The target is a PilT domain protein from Bacillota. Its binding site is a mostly helical surface with adjoining loops, mixing hydrophobic side chains with polar and acidic ones. Binding effects here, like the structures, are predicted by computation, with no experimental measurements behind them.

Target sequence: MTIADFLKVYKKIGFDTNIFIAVFAQEPIGARVLPIIDAVGNKETHEIWTSVLAFSECSVRPYREANWNALDQVKLMFQMPNLTAYHIDEEIAEEAAKLRAAYNVKMPDALIAATAIVKGADVLLTNDYELSAIREISVVRLDELCQ

Starting minibinder, 94 residues: MKKKIKLTKEDKKKLKKAYKKAKKLYKTFYPHQDNTEEVYKFVRTFAKLILRKLFGEDIPKEILEYFADEIMEKVLKEVKKELKKKKKKKKKKK

Predicted complex (target, then binder):
């Protein structure tokens, strides 16, 4: 699947934490995320939906290392128009429990996937193979996207 | 762009701040990516976010896009200048 085909099919894109990390840590695969961010921020044709948990997880290493430039970049990303970081309410927490019970995914992963499901995202984009087992939402791995 | 926007002293200060942040972000990502066009688009997204924060969420879209283009033009010019200096320095050592 090309990134262009992905963007044609999916409009409200759930982001797992590891997608943000791939960009901020400058992993080679993170380059595949940049056109998606362009579609959200410049073209304004798409949306990123995620959890406040992803903000927390992205911020841990910047705080640990006192890397304020890296923290600034995380904060800027999460302030992007057409990106929504949802709070975890009881409905999302209950869905996460169901996902963990069914698929044995770790609770942080379950909460992020539950957010995408409860809010009605079109797809969950992840770099984690274990999340591909989830059937309640379309799951696409970042390594399945090519340019 | 053909149209020039009249800038106050405060506007110029805001644009300089946005430029500095965008340049730092571009330099962070540029060395690690093969496709510089994608890095440009990425950084431009953040330039617009910074501009909305500094000028207000109600900034007209045409003005926002113009400022973002001006910032990115300056960023690219300065980064190209720095890369030429770096290549010249390596050539002299060999």
């Amino acid at each position: 699947m090309t990134i262009a085909d992905f963007l044609k099919v999916y409009k409200k894109i759930g982001f797992d934490t590891n997608i943000f990390i791939a960009v901020f840590a400058q992993e080679p695969i993170g380059a595949r995320v940049l056109p998606i961010i362009d579609a959200v921020g410049n073209k304004e044709t798409h949306e990123i939906w995620t959890s406040v948990l992803a903000f927390s997880e992205c911020s841990v290493r910047p705080y640990r290392e006192a890397n304020w430039n890296a923290l600034d970049q995380v904060k800027l990303m999460f302030q992007m128009p057409n990106l929504t970081a949802y709070h975890i309410d009881e409905e999302i927490a209950e869905e996460a429990a169901k996902l963990r019970a069914a698929y044995n995914v770790k609770m942080p992963d379950a909460l992020i996937a539950a957010t995408a499901i409860v809010k009605g995202a079109d797809v969950l984009l992840t770099n984690d193979y274990e999340l591909s087992a989830i059937r309640e939402i379309s799951v696409v791995r970042l390594d399945e996207l090519c340019q | 762009m053909k149209k020039k926007i009249k800038l106050t002293k405060e506007d110029k200060k805001k644009l300089k701040k946005a430029y500095k942040k965008a340049k730092k972000l571009y330099k962070t990502f540029y060395p690690h990516q093969d496709n510089t066009e994608e890095v440009y688009k990425f950084v431009r997204t953040f330039a617009k976010l910074i501009l909305r924060k500094l000028f207000g969420e109600d900034i007209p879209k045409e003005i926002l896009e113009y400022f973002a283009d001006e910032i990115m033009e300056k960023v690219l010019k300065e980064v190209k200048k720095e890369l030429k200096k770096k290549k010249k320095k390596k050539k002299k050592k060999k």

In the starting model, the binder's second helix lays Phe42, Phe46, Leu49 and Ile50 against a hydrophobic stretch of the target that includes Val23, Leu34, Ile37, Leu76, Met77 and Met80. The first helix and the following loop reach target Gln26, Ala31 and Gln73. Every replacement is in the binder, and each trial is built on and compared with the running best, initially this design.

Trial 1, Lys24→Leu + His32→Gln, leaves the modelled interaction about the same. Both sites are in the first helix. Leucine rests against target Asn69 as lysine did, and Gln32 forms a hydrogen bond with target Gln26, where histidine simply packed. The new bond brings no evident net benefit, and the starting design stays.

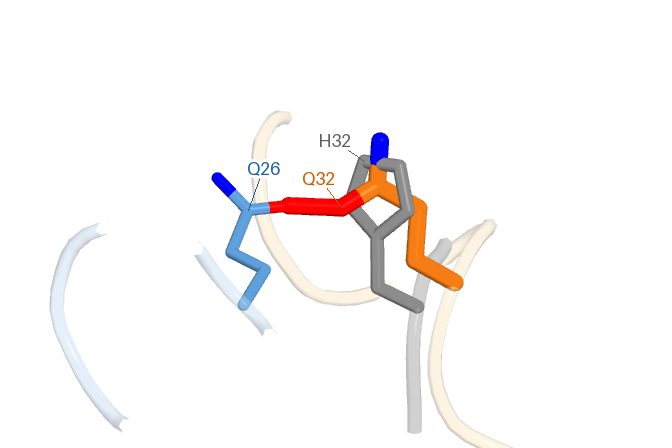
His32→Gln beside target Gln26, with the old side chain in gray, the new one in orange and target residues in blue. These views use one predicted model apiece and draw its polar contacts as dashes; a bond that most other predictions lack is treated as absent in the text.

Trial 2, Phe29→Leu + Lys48→Met + Ile50→Met, is computed to be unfavorable. Originally Phe29 covers target Val23 and Gln26, Lys48 engages target Glu44 and the Asn42 backbone, and Ile50 meets target Leu76. Methionine cannot keep the salt bridge to Glu44, a possible cost, but the variant has no reliable placement and no single replacement can be blamed.

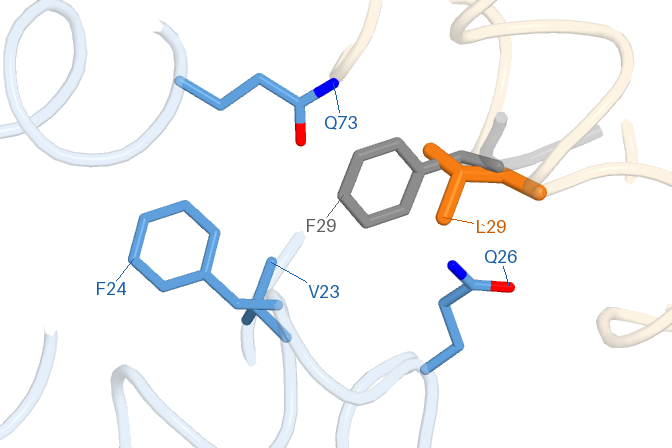
Phe29→Leu with target Val23, Phe24, Gln26 and Gln73.

With Gln33→Phe + Phe46→Leu in trial 3, the modelled interaction gets stronger. In the binder's loop, glutamine reached only target Ala31, whereas phenylalanine spreads over Gln26, Gly30, Ala31 and Leu34. Glycine and alanine leave an exposed, flat surface that plausibly suits a ring. In the second helix, Leu46 keeps target Leu76 but gives up Met77. The two contributions are not separated, and both replacements enter the running best.

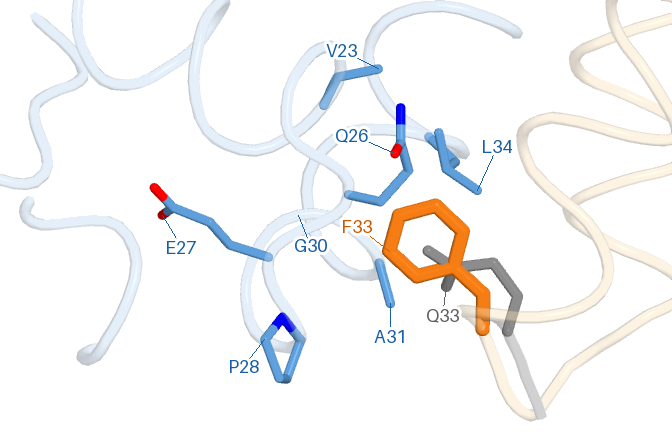
Gln33→Phe among target Gln26, Gly30, Ala31 and Leu34.

Trial 4 makes Phe33→Arg, and the modelled interaction gets much weaker. The ring's packing across target Gln26, Gly30, Ala31 and Leu34 gives way to an uncertain binding arrangement. As this is the only replacement, it suggests that the patch prefers a broad nonpolar face to a flexible, charged side chain. Phe33 stays.

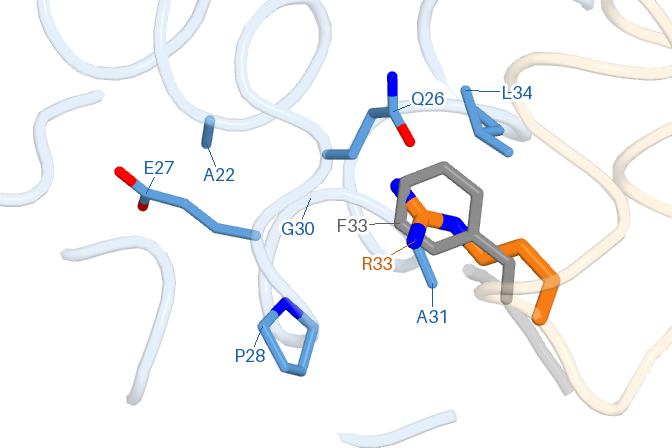
Phe33→Arg near target Gln26, Glu27, Gly30, Ala31 and Leu34.

In trial 5, Phe33→Gln + Lys53→Glu + Lys61→Glu is computed to be strongly unfavorable. It removes the same ring and reverses the charge of Lys53, which hydrogen-bonds to target Gln79, and of Lys61, a third-helix residue without a consistent contact. The binder no longer settles convincingly on the target. Losing the ring is a plausible cause, though the added negative charge may also matter.

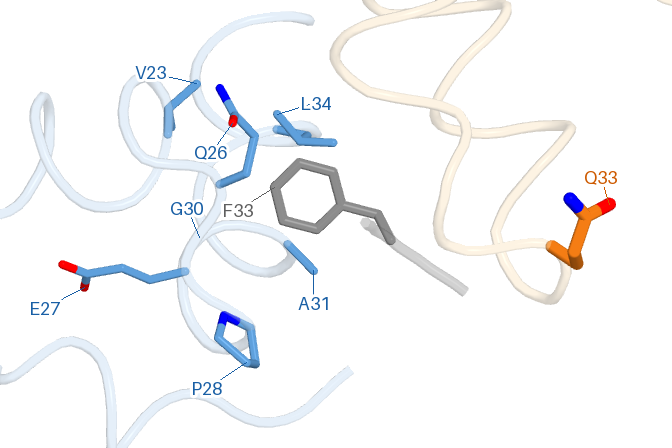
Phe33→Gln laid onto the earlier design's pose, with target Gln26, Gly30, Ala31 and Leu34.

Trial 6, Phe29→Asn + Glu38→Asp + Leu49→Ile, is computed to be favorable. Asn29 only grazes target Val23, Gln26 and Gln73, where phenylalanine packed. The shorter binder Asp38 sits against target Leu34 and Pro35, which glutamate merely brushed. Ile49 keeps target Leu76, Gln79 and Met80 but releases Pro81. Nearby, binder Lys41 and Arg44 gain hydrogen bonds to target Asn42, while Lys48 loses one. The helix may be seated better, though no replacement can be credited alone. All three are carried forward.

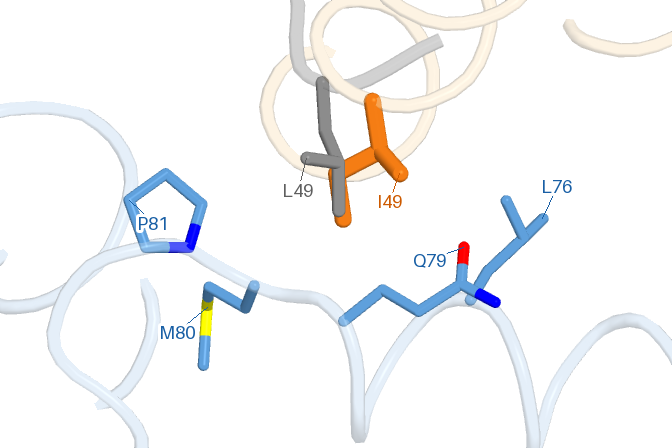
Leu49→Ile against target Leu76, Gln79, Met80 and Pro81.

After Glu57→Asn in trial 7, the modelled interaction is much weaker. This loop position had no steady partner; asparagine now packs against target Pro81 and hydrogen-bonds to Asn82. The binder shifts, however, and its Phe33 leaves target Gly30, Ala31 and Leu34. New contacts at one edge seem a poor exchange for that packing, and Glu57 is retained.

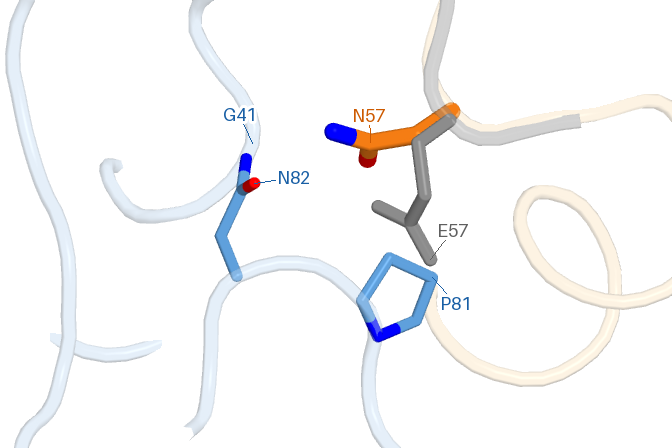
Glu57→Asn near target Gly41, Pro81 and Asn82, with the old binder laid onto the new pose.

Leu25→Ile + Thr45→Leu + Glu57→Asn, trial 8, is computed to be highly unfavorable. Ile25 still meets target Gln73. Threonine at 45 touched target Gly41 and Met80 and hydrogen-bonded to Asn42; leucine instead lies against target Leu34, Ile37 and Asp38. Asn57 reaches target Pro81, the binder shifts, and Phe33 loses the same partners as before. Since Asn57 does this by itself, the result says little about the other two replacements.

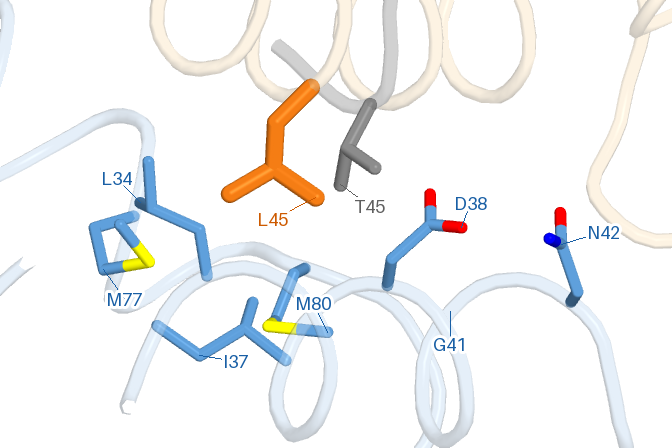
Thr45→Leu with target Leu34, Ile37, Asp38, Gly41, Asn42 and Met80.

Trial 9 brings Phe42→Leu + Lys61→Ala, and the modelled interaction weakens. Phenylalanine spans target Val23, Leu34, Ile37 and Met77, while leucine reaches only Leu34 and Ile37. Alanine also removes the salt bridge that Lys61 makes with target Glu44 in the running best. An underfilled hydrophobic site and the lost charge pair could each contribute.

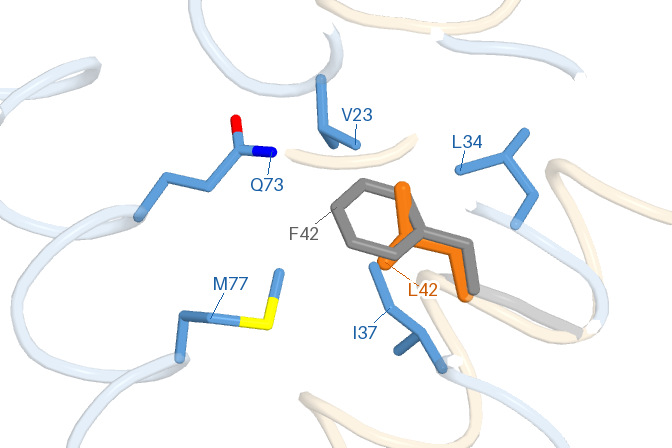
Phe42→Leu among target Val23, Leu34, Ile37 and Met77.

For trial 10, Asp38→Val + Arg44→Asn + Ile49→Gln, the computed effect is unfavorable. Val38 keeps target Leu34 and Pro35, but the short Asn44 hardly reaches target Asn42, to which arginine hydrogen-bonded. Gln49 retains isoleucine's partners and adds a hydrogen bond to the backbone of target Gln79. That bond may not repay placing a polar amide against target Leu76 and Met80, though the loss at 44 is another candidate.

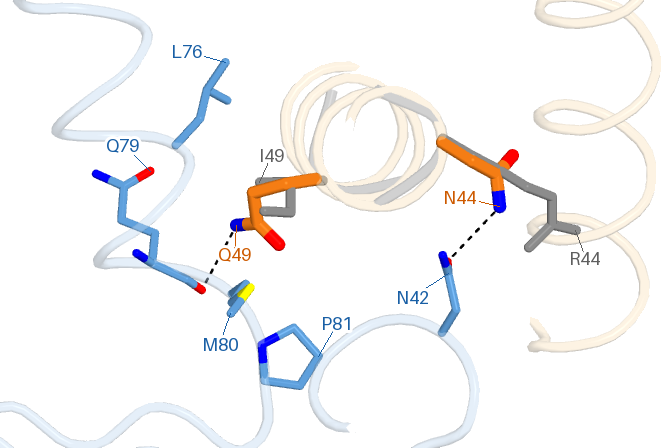
Ile49→Gln and Arg44→Asn with target Asn42, Leu76, Gln79 and Met80.

The modelled interaction gets far weaker in trial 11, with Leu25→Ala + Thr28→Ile + Val39→Ile. Alanine loses leucine's packing against target Gln73. Position 28 remains at the fringe of target Gln26, now also skimming Gln73, and position 39 remains at the fringe of target Leu34. Losing the leucine may matter, but these modest contact changes do not explain so large a decline.

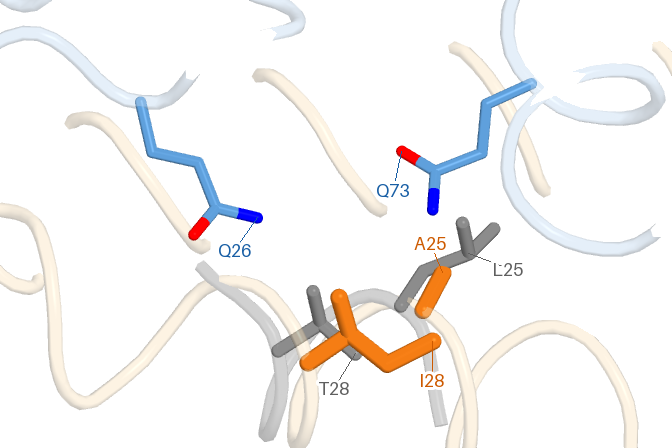
Thr28→Ile and Leu25→Ala beside target Gln26 and Gln73.

Trial 12, Val39→Asp + Phe42→Leu, is computed to be very unfavorable. Valine lay at the edge of target Leu34, with Phe42 covering the hydrophobic site beside it; the variant has no dependable bound position. The decline exceeds that of the earlier Leu42 variant, hinting that a charge near this nonpolar surface adds a penalty. The running best is unchanged.

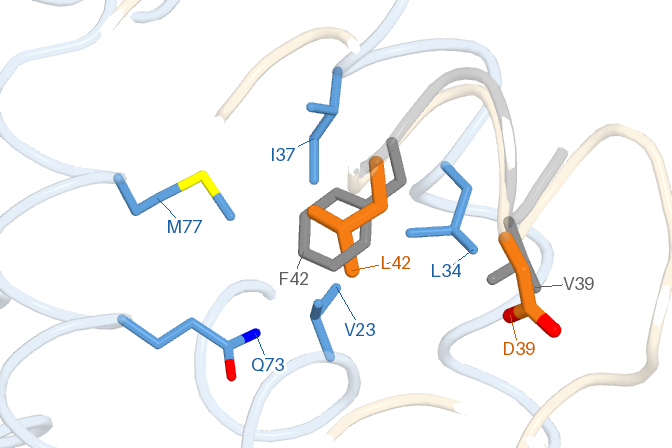
Phe42→Leu and Val39→Asp with target Val23, Leu34, Ile37 and Met77.

Thr45→Ala in trial 13 makes the modelled interaction stronger. Alanine keeps the contact with target Gly41 but gives up Met80 and the hydrogen bond to target Asn42. Meanwhile, binder Arg44 packs against that asparagine and Lys48 gains a salt bridge with target Glu44. One reading is that threonine's hydroxyl costs more to bury here than its hydrogen bond returns. Ala45 joins the running best.

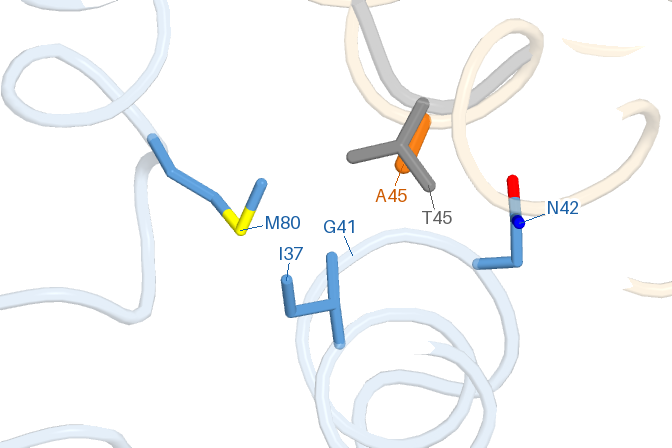
Thr45→Ala facing target Ile37, Gly41, Asn42 and Met80.

Trial 14, Lys41→Ala, is computed to be roughly neutral. Alanine preserves both the packing against target Asp38 and the backbone hydrogen bond to target Asn42. The long, charged side chain therefore appears dispensable, but with no gain the running best keeps lysine.

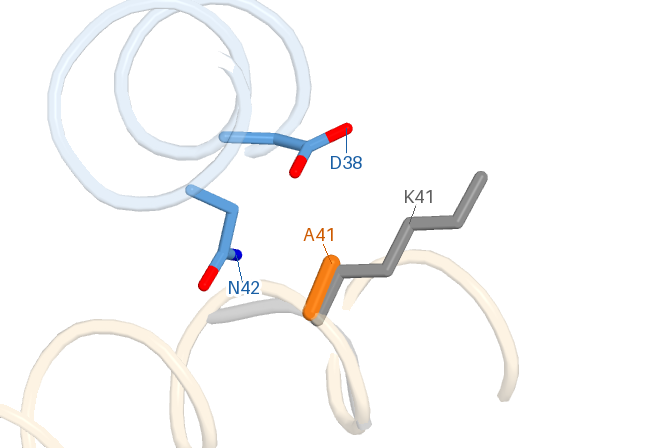
Lys41→Ala beside target Asp38 and Asn42.

With trial 15, Lys41→Glu + Arg44→His + Leu46→Arg, the modelled interaction becomes much weaker. The original residues meet target Asp38, Asn42 and Leu76, respectively, and the variant cannot be placed with confidence. Likely liabilities include an acid next to the target's aspartate, a shorter reach toward its asparagine and a charge against its leucine, but their effects cannot be separated.

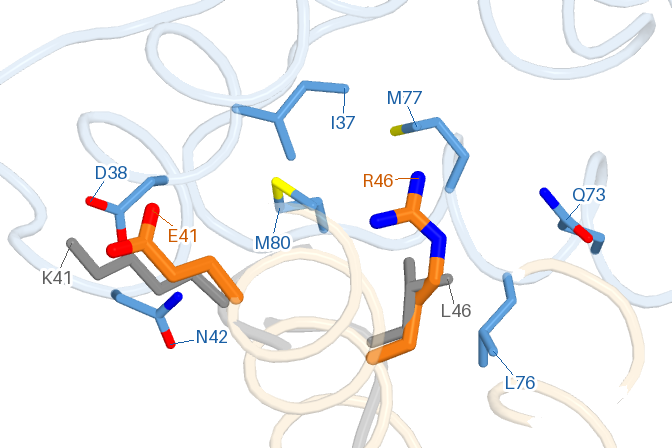
Leu46→Arg and Lys41→Glu laid onto the earlier design's pose, with target Asp38, Asn42, Leu76 and Met77.

Trial 16, Leu46→Pro, is computed to be strongly unfavorable. Proline scarcely reaches target Leu76, against which leucine packed, and binder Phe33 loses target Gln26, Gly30 and Ala31. Proline lacks the backbone hydrogen needed for regular helical bonding, so distortion of the second helix could explain damage this far from the replacement.

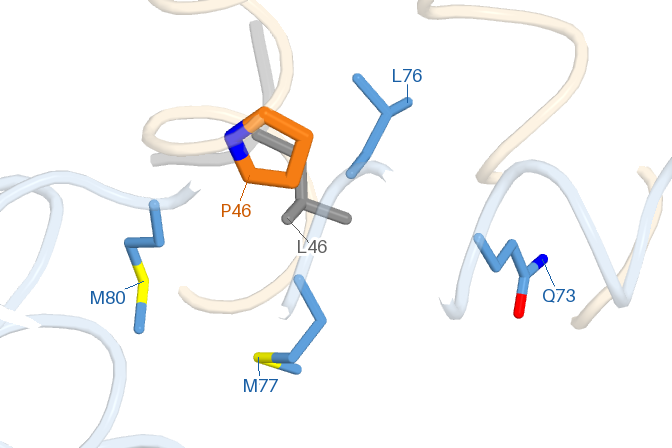
Leu46→Pro near target Gln73, Leu76, Met77 and Met80.

Ala45→Val in trial 17 leaves the modelled interaction essentially unchanged. Valine extends the contact from target Gly41 to Ile37, Asn42 and Met80, while binder Arg44 loses its packing on Asn42 and Lys48 its salt bridge to target Glu44. Because valine is about threonine's size, this fits the idea that polarity, more than bulk, was threonine's drawback. Alanine remains.

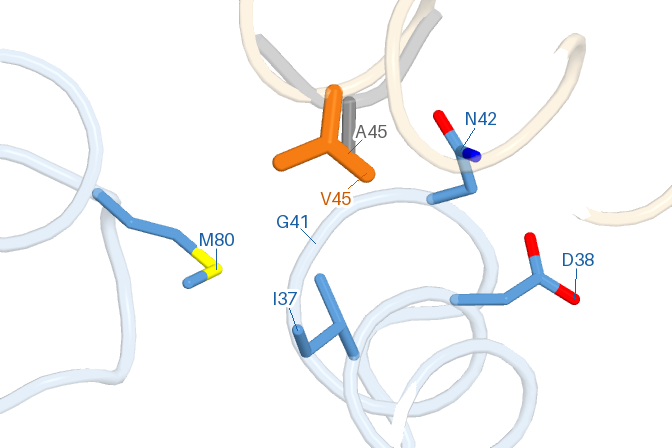
Ala45→Val with target Ile37, Gly41, Asn42 and Met80.

In trial 18, Asp38→Ser + Lys41→Gly + Ile49→Leu makes the modelled interaction far weaker. Ser38 still touches target Leu34, and Leu49 keeps target Leu76, Gln79 and Met80. Gly41 in the binder retains the backbone hydrogen bond to target Asn42 but loses the packing on target Asp38. Glycine may also loosen the helix in a way alanine did not, although the contacts alone hardly account for the size of the drop.

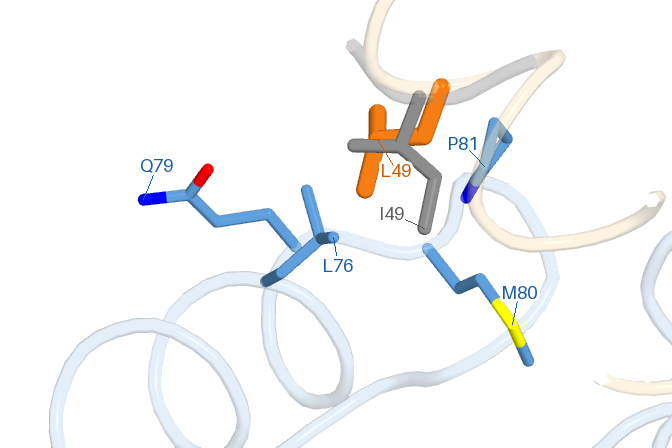
Ile49→Leu with target Leu76, Gln79, Met80 and Pro81.

The best design overall comes from trial 13 and carries Phe29→Asn + Gln33→Phe + Glu38→Asp + Thr45→Ala + Phe46→Leu + Leu49→Ile. Its modelled interaction is much stronger than that of the starting design, and its interface is confidently predicted.

Final sequence: MKKKIKLTKEDKKKLKKAYKKAKKLYKTNYPHFDNTEDVYKFVRALAKIILRKLFGEDIPKEILEYFADEIMEKVLKEVKKELKKKKKKKKKKK

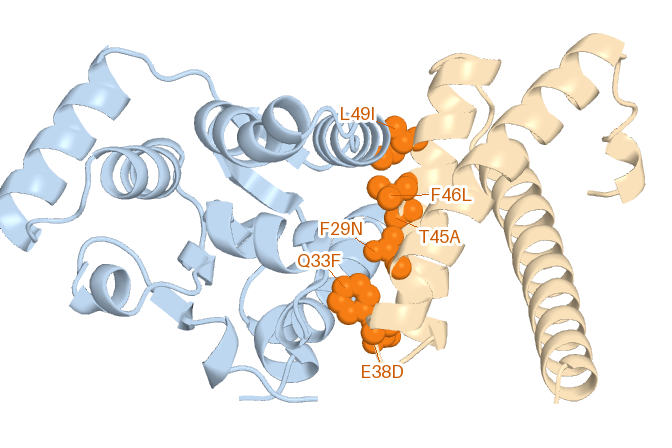
The whole final complex, with the target in pale blue, the binder in pale orange and side chains that differ from the start as orange spheres.

For this target, the predictions favor a ring at binder position 33, lying across target Gly30, Ala31 and Leu34, together with an intact second helix presenting a hydrophobic face. On that face, the favored arrangement has Phe42 spanning target Val23, Leu34, Ile37 and Met77, and aliphatic residues at 46, 49 and 50 around target Leu76. Position 45, opposite target Gly41, does best with a small nonpolar side chain, alanine or valine. Around the rim, the best model keeps Leu25 on target Gln73 and long basic residues at 44, 48 and 53 to reach target Asn42, Glu44 and Gln79, though none of these is tested alone. Position 41 accepts alanine as readily as lysine.

The predictions disfavor arginine at 33, proline at 46 and asparagine at 57. With less certainty, since they appear only in combinations, they also argue against charges at 39 or 46, a smaller residue at 42 and glycine at 41. Added contacts and hydrogen bonds are not enough on their own, and every variant modelled with Phe33 lifted off its patch is predicted to bind much more weakly.